# Fitting a minibinder to an IclR family regulator domain

This site poses two chemical problems at once. Its nonpolar side chains need to be shielded from water, while the backbone of a strand running through it needs hydrogen-bond partners. The target is an IclR family transcriptional regulator domain-containing protein from Pseudomonadaceae. All structures and outcomes here are computed predictions, not experimental measurements.

Target sequence: TVSLPCRDRLSMIHVDSSRPPEVASLRMEPGLRLPLATSAAGRAYLAATPKIERDHLLREVAKKVGDEWPALEKSLEDSFREYEAFGFCLSLGEWDRNVNGAGVPLRLADGSIMALTCGAPSFQLSSEKLESSLAHQLVMLARDLESLGV

Starting binder: HRRRRRRRERIVEIILERIREFVARLSGSDGDDEVFVFVQIHFFDGDRVHLAGVLRFRLDRRRRQ

Here is the predicted structure of the unmutated complex.
């Protein structure tokens, strides 16, 4: 479609659950930006970032959002508690009202950080189902990948 | 530049292969008949985020185990 880039990419990669998933072509698509503080990917990155650097990044976010910072800060604190307890960060309609998602950081052997996220339209994927099963499975995937030494 | 790009591409290929296995496990779990789920891979390069790959799949209730 000609809508948001994320939706276009989801439409370009279609996988039937009754068949092996088709591998997406390896493409770096520069210029696609996600909000650092409200997306599952951004939250996963912040959770994996050392506290000093994370605090610096969050000060910059606070400057940009102004009066909305207290509410956002509370949501981020909740996400970081989830990360400490379970290994994932949630974004429930906070990036896109119609999307529920979870994110897990993946620290590569060279010290760089990737994020793995999973999600679905919020009318199809409740927060309870995401929290009870899918997000935990994403954590296991990230741990498996880290154990391979990627 | 070229060496780093090849390494990142190899890493993404490994991750996509594991995501394929992950999706197979999801196909055997409880859920709605037709739920479109996506899995995304993001690189962070300083303050920039790059989407490296997306898999979208449909969970089919009739094939749950």
């Amino acid at each position: 479609t000609v809508s948001l880039p994320c939706r276009d990419r989801l439409s370009m990669i279609h996988v039937d659950s009754s068949r092996p998933p088709e591998v997406a072509s390896l493409r770096m698509e520069p210029g696609l930006r996600l909000p650092l503080a409200t997306s599952a990917a951004g939250r996963a990155y912040l959770a994996a970032t050392p506290k000093i650097e994370r605090d610096h990044l969050l000060r910059e976010v606070a400057k940009k959002v102004g009066d909305e910072w207290p509410a956002l800060e509370k949501s981020l604190e909740d996400s970081f508690r989830e990360y400490e307890a379970f290994g994932f960060c949630l974004s429930l309609g906070e990036w896109d009202r119609n999307v529920n998602g979870a994110g897990v950081p993946l620290r590569l052997a060279d010290g760089s950080i990737m994020a793995l996220t999973c999600g679905a339209p919020s009318f199809q994927l409740s927060s309870e189902k995401l929290e009870s099963s899918l997000a935990h499975q994403l954590v296991m995937l990230a741990r498996d990948l880290e154990s391979l030494g990627v | 530049h070229r060496r780093r790009r090849r390494r990142r591409e190899r890493i993404v290929e490994i991750i996509l292969e594991r995501i394929r296995e992950f999706v197979a496990r999801l196909s055997g779990s409880d859920g709605d008949d037709e739920v479109f789920v996506f899995v995304q891979i993001h690189f962070f390069d300083g303050d920039r985020v790059h989407l490296a790959g997306v898999l979208r799949f449909r969970l089919d209730r009739r094939r749950r185990q």

The 65-residue binder has a helix and two strands. Its first strand pairs with the target's backbone at I113, A115, T117 and G119, while its helix covers target residues such as L108, M114 and L145. Each step mutates the reference, meaning the best binder so far.

## Step 1: I14V/E34R

Helix residue I14 grazes target L148 and V150, and E34, in the first strand, grazes target Q124. The I14V/E34R change is predicted to be neutral for binding, so the reference stays.

V14 rests on target V150, and R34 remains a loose neighbor of target Q124. The binder moves and its R7 loses a salt bridge to target D110, at no apparent net cost.

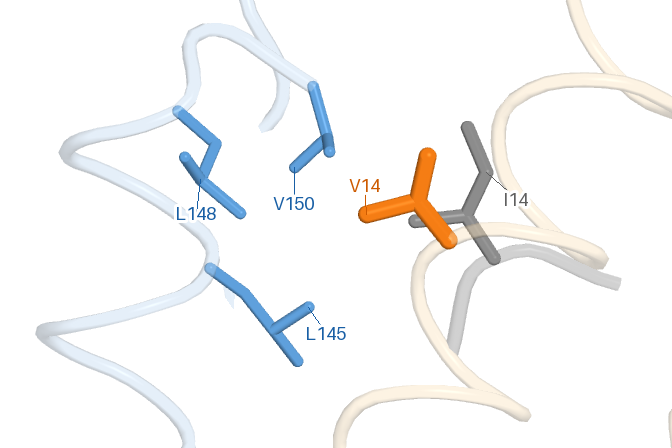
I14V beside target L145, L148 and V150, with the old side chain gray, the new one orange and target residues blue. The close-ups each come from a single predicted structure, whose polar contacts are dashed; the description keeps to bonds found in a majority of the models.

## Step 2: D32E/V49I/L59Q/R63I

Of these residues, only V49, in the second strand, reaches the target, brushing its L32. The variant is predicted to perform on par with the reference and is set aside.

I49 lightly meets target L32 and L34, and the other new residues hold no contact. Changes so peripheral probably have little to offer.

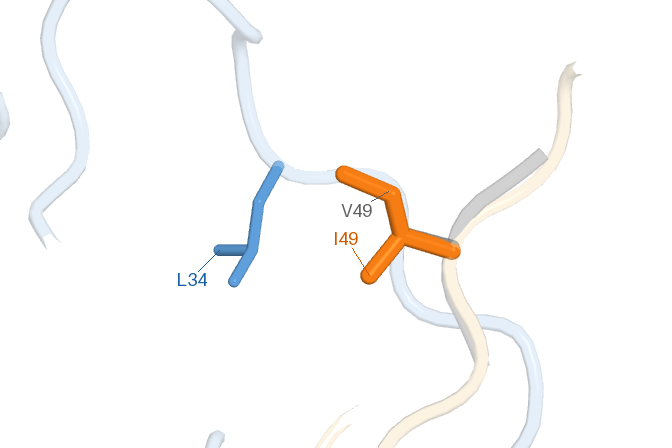
V49I with target L34.

## Step 3: L55F

L55, in the second strand, only skims target I13 and V15. If the binder undergoes L55F, its complex is predicted to form far more readily. This becomes the reference.

F55 lies against target L10, and the binder resettles. Its I11 gains target M114 and its I14 gains target L145 and L148, although I15, R18 and F22 each give up some packing. The broad ring likely reaches nonpolar surface that leucine misses, and the reseated helix may add to the benefit.

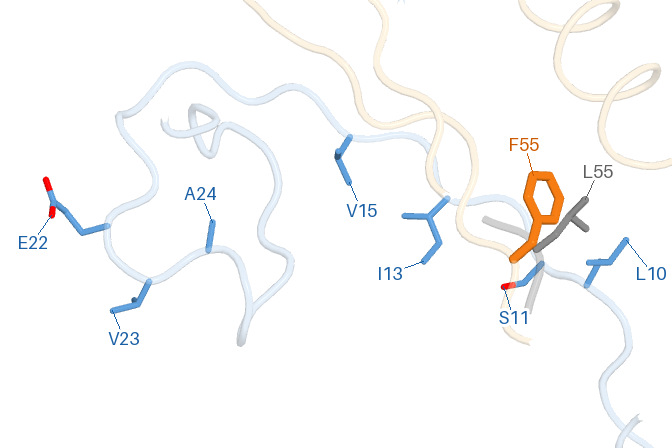
L55F among target L10, I13, V15 and their neighbors.

## Step 4: F36M/F43Y/F44Y/F55Y

In the first strand, F36 has a backbone hydrogen bond to target Q124, and F43 covers target L108 and M114. F44 sits among target L34, Y45, I113 and M114, pairing its backbone with I113. F55 touches target L10. If these mutations are made, the binder is expected to bind worse, so they are dropped.

M36 and Y44 lose those hydrogen bonds, Y43 keeps only target M114, and Y55 leaves target L10. Tyrosine's hydroxyl is costly to bury without a partner, which may explain the displacement, though no single mutation can be blamed.

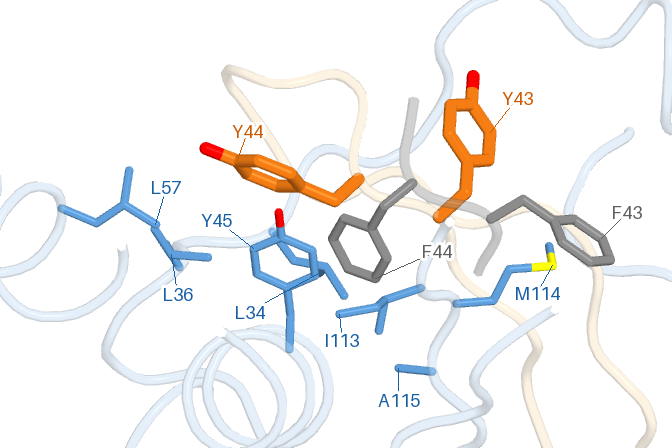
F44Y and F43Y near target L34, Y45, I113 and M114.

## Step 5: L16F

Helix residue L16 has only a glancing contact with target L10. The L16F variant is predicted to keep the affinity of the reference, which stands.

F16 finds no lasting partner. An aromatic ring seems to add little where it has no surface to cover.

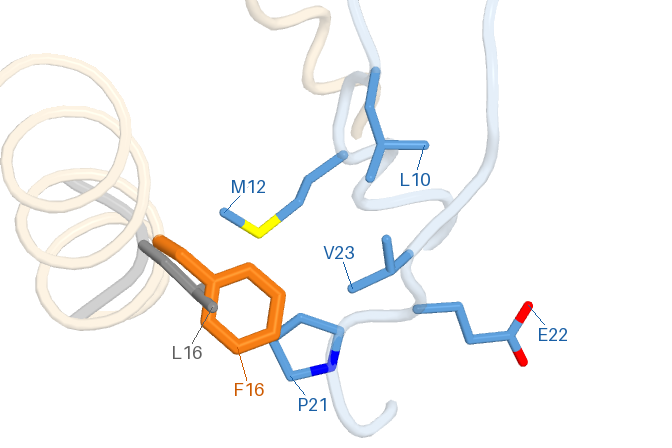
L16F near target L10, M12 and P21.

## Step 6: R58Y

R58, in the second strand, holds no contact with the target. With R58Y, the binder is modelled to bind about as tightly as the reference, and the mutation is not kept.

Y58 is equally unengaged, suggesting that this position matters little to the interface.

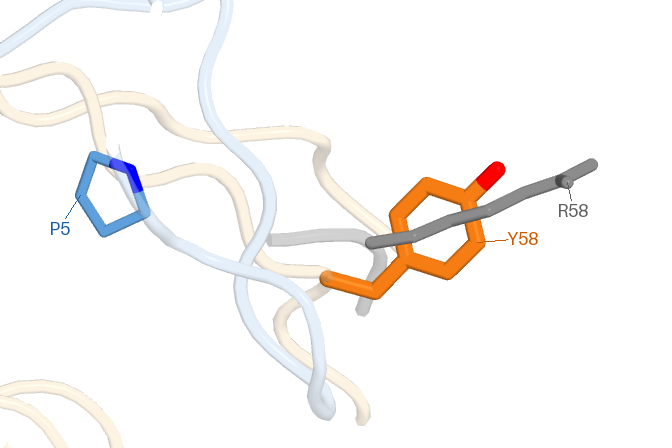
R58Y with target P5.

## Step 7: R7N/I15W/R58S/R62Q

On the helix, R7 forms a salt bridge with target D110, and I15 nestles against target L116 and L145. R58 and R62 have no partners. The combined change is predicted to hurt binding and is discarded.

N7 loses the salt bridge. W15 spreads across target L106, L108, M114, L145 and V150, but the helix moves: binder I11 leaves target M114, and binder I14 leaves target L145 and L148. Tryptophan may be too bulky here, gaining contacts at its neighbors' expense, and the lost charge may also count.

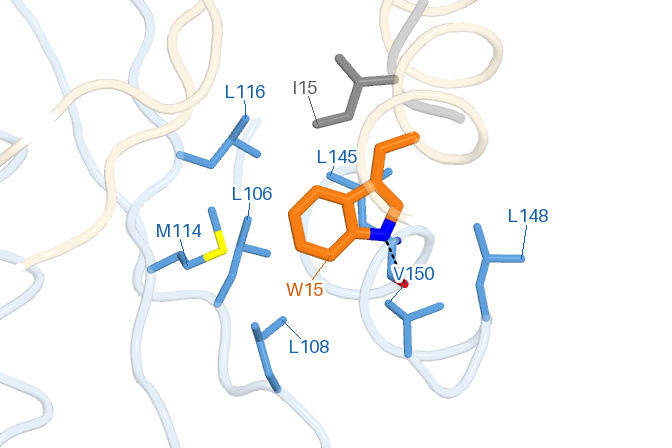
I15W amid target L106, L108, M114, L116 and L145.

## Step 8: F36M/R58L

F36 bonds to target Q124 through the backbone, while R58 is free. The variant is predicted to perform on par with the reference, which is retained.

M36 preserves the hydrogen bond and L58 touches nothing consistently. The ring at position 36 thus looks dispensable, making F36M an unlikely sole cause of the loss in step 4.

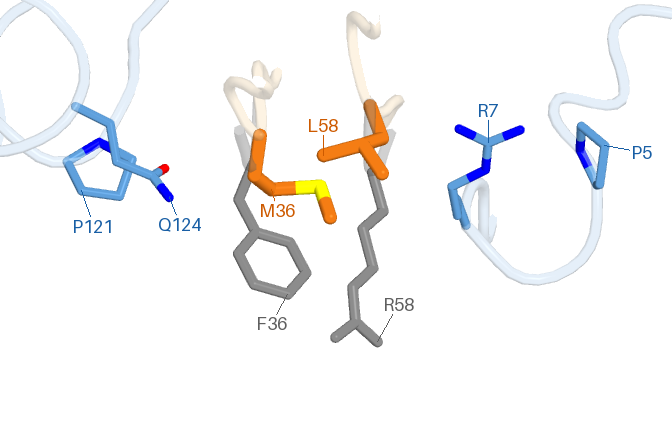
F36M and R58L with target P5, R7, P121 and Q124.

## Step 9: F22P/V37E/R58Y/D60E

Helix residue F22 lies against target C118, L134, Q137 and L138. V37, in the first strand, skims target G119 and A120, while R58 and D60 make no contact. With these mutations, the complex is predicted to form far less readily, and they are rejected.

No reliable bound arrangement emerges, so contacts cannot explain the result. Proline removes the ring and tends to break helices, and glutamate puts a charge beside the paired strands. Either is a likelier cause than R58Y, which is neutral alone.

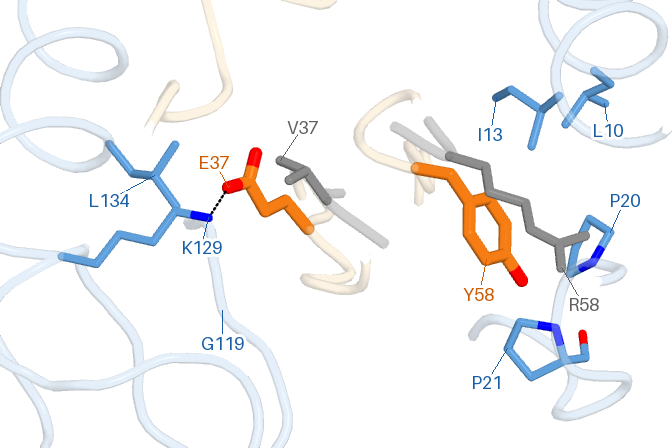
R58Y and V37E with target residues including I13, G119, K129 and L134.

## Step 10: F38W/H50D/G53S/F57Y

F38, in the first strand, covers target V99 and G119 and pairs with the G119 backbone. The other residues, all in the second strand, have no stable partners. With these mutations made, the binder is expected to bind worse, so the reference stays.

W38 keeps the old contacts and adds target L10, A120 and P121. D50 hydrogen-bonds to target G31, S53 bonds to target R27, and Y57 meets target V15. These gains do not explain the decline, though strain or the cost of stripping water from polar groups might.

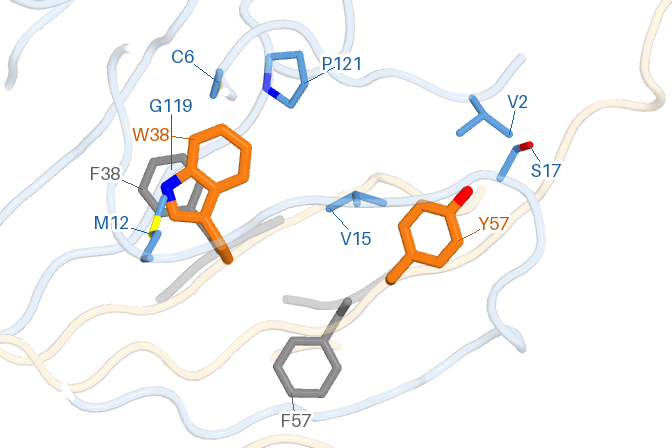
F38W and F57Y with target V15, G119, P121 and nearby residues.

## Step 11: R7Q/R25A/F55L/D60Q

R7 pairs with target D110, helix residue R25 hydrogen-bonds to target Q137, F55 touches target L10, and D60 is free. The variant is predicted to lose affinity for the target and is not carried forward.

None of the new residues holds a contact. Undoing L55F is a natural suspect given step 3, but the lost arginine interactions may contribute.

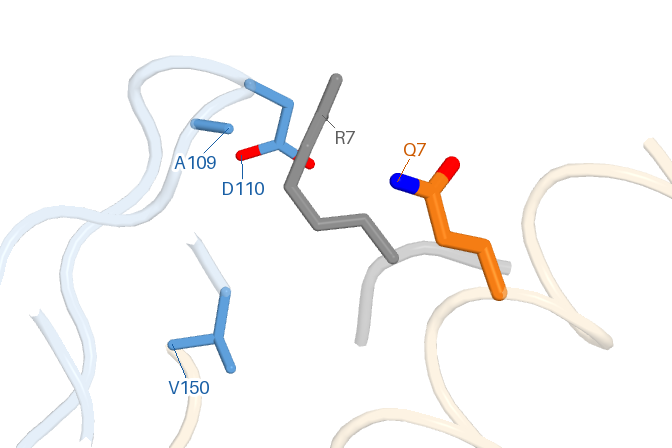
R7Q beside target A109, D110 and V150.

## Step 12: S29A/V39T/F43K/H50Y

Loop residue S29 hydrogen-bonds to target K129, V39 brushes target T117 and C118, F43 covers target L108 and M114, and H50 is unengaged. This variant is modelled to bind far more loosely, leaving the reference in place.

A29 and K43 lose their contacts, T39 still skims target T117, and Y50 finds target R33. Binder I11 also comes away from target L108 and M114. Offering a charged lysine to that greasy patch is plausibly the main problem, although it is not tested alone.

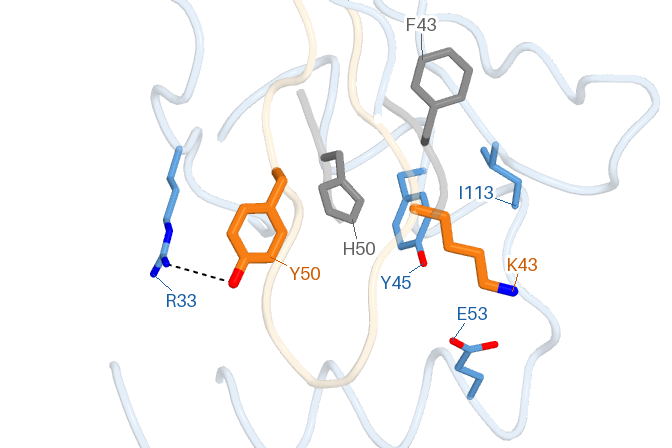
F43K and H50Y with target R33, Y45, E53 and I113, the old binder overlaid on the new pose.

## Step 13: L16R/H42F

L16 grazes target L10. H42, in the first strand, touches target L34 and A41 and pairs with the backbone of target A115. The L16R/H42F change is predicted to help binding, and both mutations enter the reference.

F42 keeps those interactions and adds target M28 and T117, while R16 has no partner. Nearby, binder Q40 gains a hydrogen bond to target T117. Phenylalanine probably suits this largely nonpolar spot better than polar histidine, though a contribution from R16 cannot be excluded.

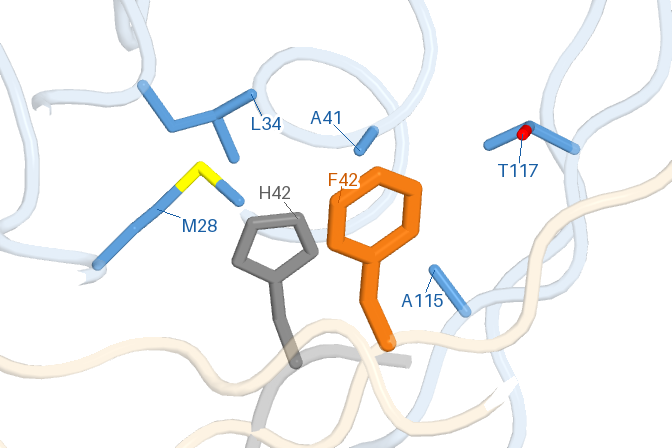
H42F among target M28, L34, A41, A115 and T117.

## Step 14: L26H/R56N/F57L/R64L

Helix residue L26 rests on target L134. In the second strand, R56 skims the target's N-terminal residues and F57 touches target V2. R64, in the tail, is free. The variant is predicted to perform better than the reference and replaces it.

H26 and L57 hold no contacts, N56 brushes target I13, and L64 settles on target S133. As the binder adjusts, its R18 gains a salt bridge to target D144 and its V35 moves onto target L125. The benefit may come from this overall fit, and no one mutation can claim it.

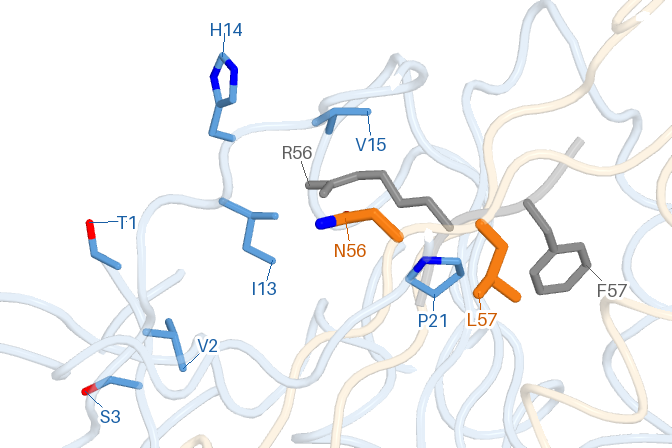
R56N and F57L with target V2, S3, I13 and neighboring residues.

## Step 15: F22M/F38M/F44R/G53A

F22 lies against target L134 and Q137, and F38 against target V99 and G119. F44 sits among target L34, Y45 and I113 to A115, while G53 has no partner. With these mutations, the complex is predicted to form far less readily, so they are dropped.

M22 only grazes target Q137. M38 keeps its backbone bond but turns to target M28, and A53 stays free. R44 bonds to target Y45 and E53, yet loses most of the old packing and the pairing with target I113. The new polar interactions apparently cannot repay the loss of so much aromatic surface.

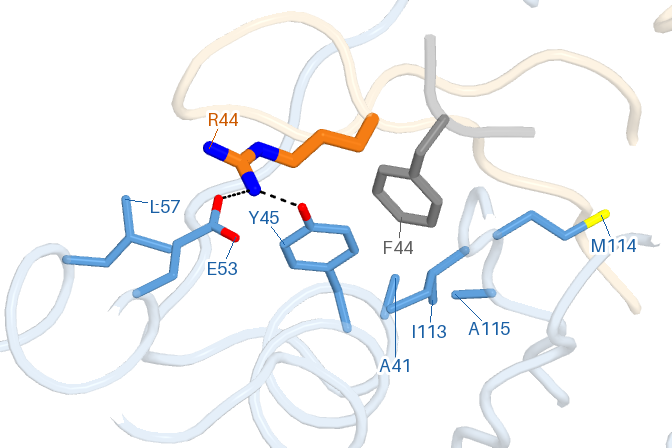
F44R with target Y45, E53, I113, M114 and A115.

## Step 16: R7Y/V54H

In the current reference, R7 only skirts target A109, G149 and V150, and V54, in the second strand, rests on target I13. If R7Y/V54H is made, the binder is expected to bind about equally well, and the reference stays.

Y7 meets target L108 and V150 and hydrogen-bonds to the backbone of target A109. H54 gives up target I13 for a light touch on L10. The gain and loss may cancel.

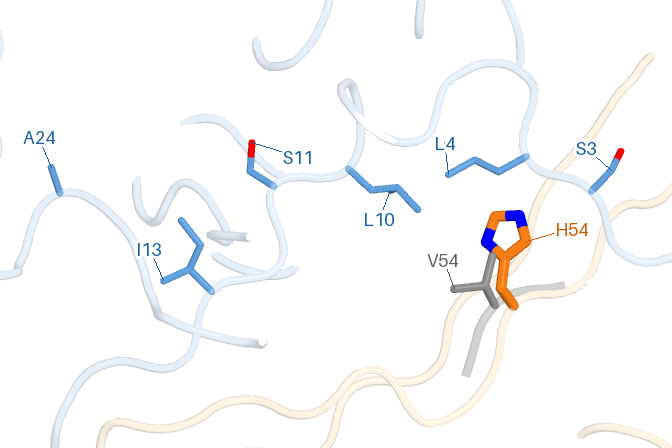
V54H near target L10, S11 and I13.

## What this target wants from a binder

The best design comes from step 14 and carries L16R/L26H/H42F/L55F/R56N/F57L/R64L. It is predicted to bind far better than the starting binder, with a confidently modelled interface.

Final binder: HRRRRRRRERIVEIIRERIREFVARHSGSDGDDEVFVFVQIFFFDGDRVHLAGVFNLRLDRRRLQ

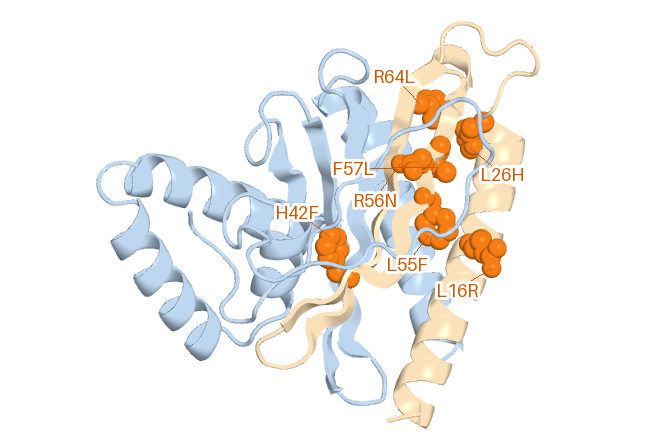
The final complex, with the target pale blue, the binder pale orange and side chains that differ from the start as orange spheres.

The predictions favor a binder strand that pairs with the target's backbone from I113 to G119 and carries phenylalanines at positions 38, 42, 43 and 44 to cover the flanking nonpolar surface. On the helix, they favor aliphatic I11, I14 and I15 against target L108, M114, L116, L145 and L148, with binder F22 on target L134. At the rim, binder R4 and R18 meet target D110 and D144. Phenylalanine at binder position 55 gives the only predicted gain isolated to one mutation, although it is not a prominent contact in the final complex.

Binder positions 16, 36 and 58 appear tolerant. The predictions disfavor variants with charges or hydroxyls at 43 and 44, proline at 22, or tryptophan at 15 or 38, though each of these appears only alongside other mutations. Extra contacts alone are a poor guide: the predictions favor side chains that cover nonpolar surface while leaving the strand paired and the helix seated.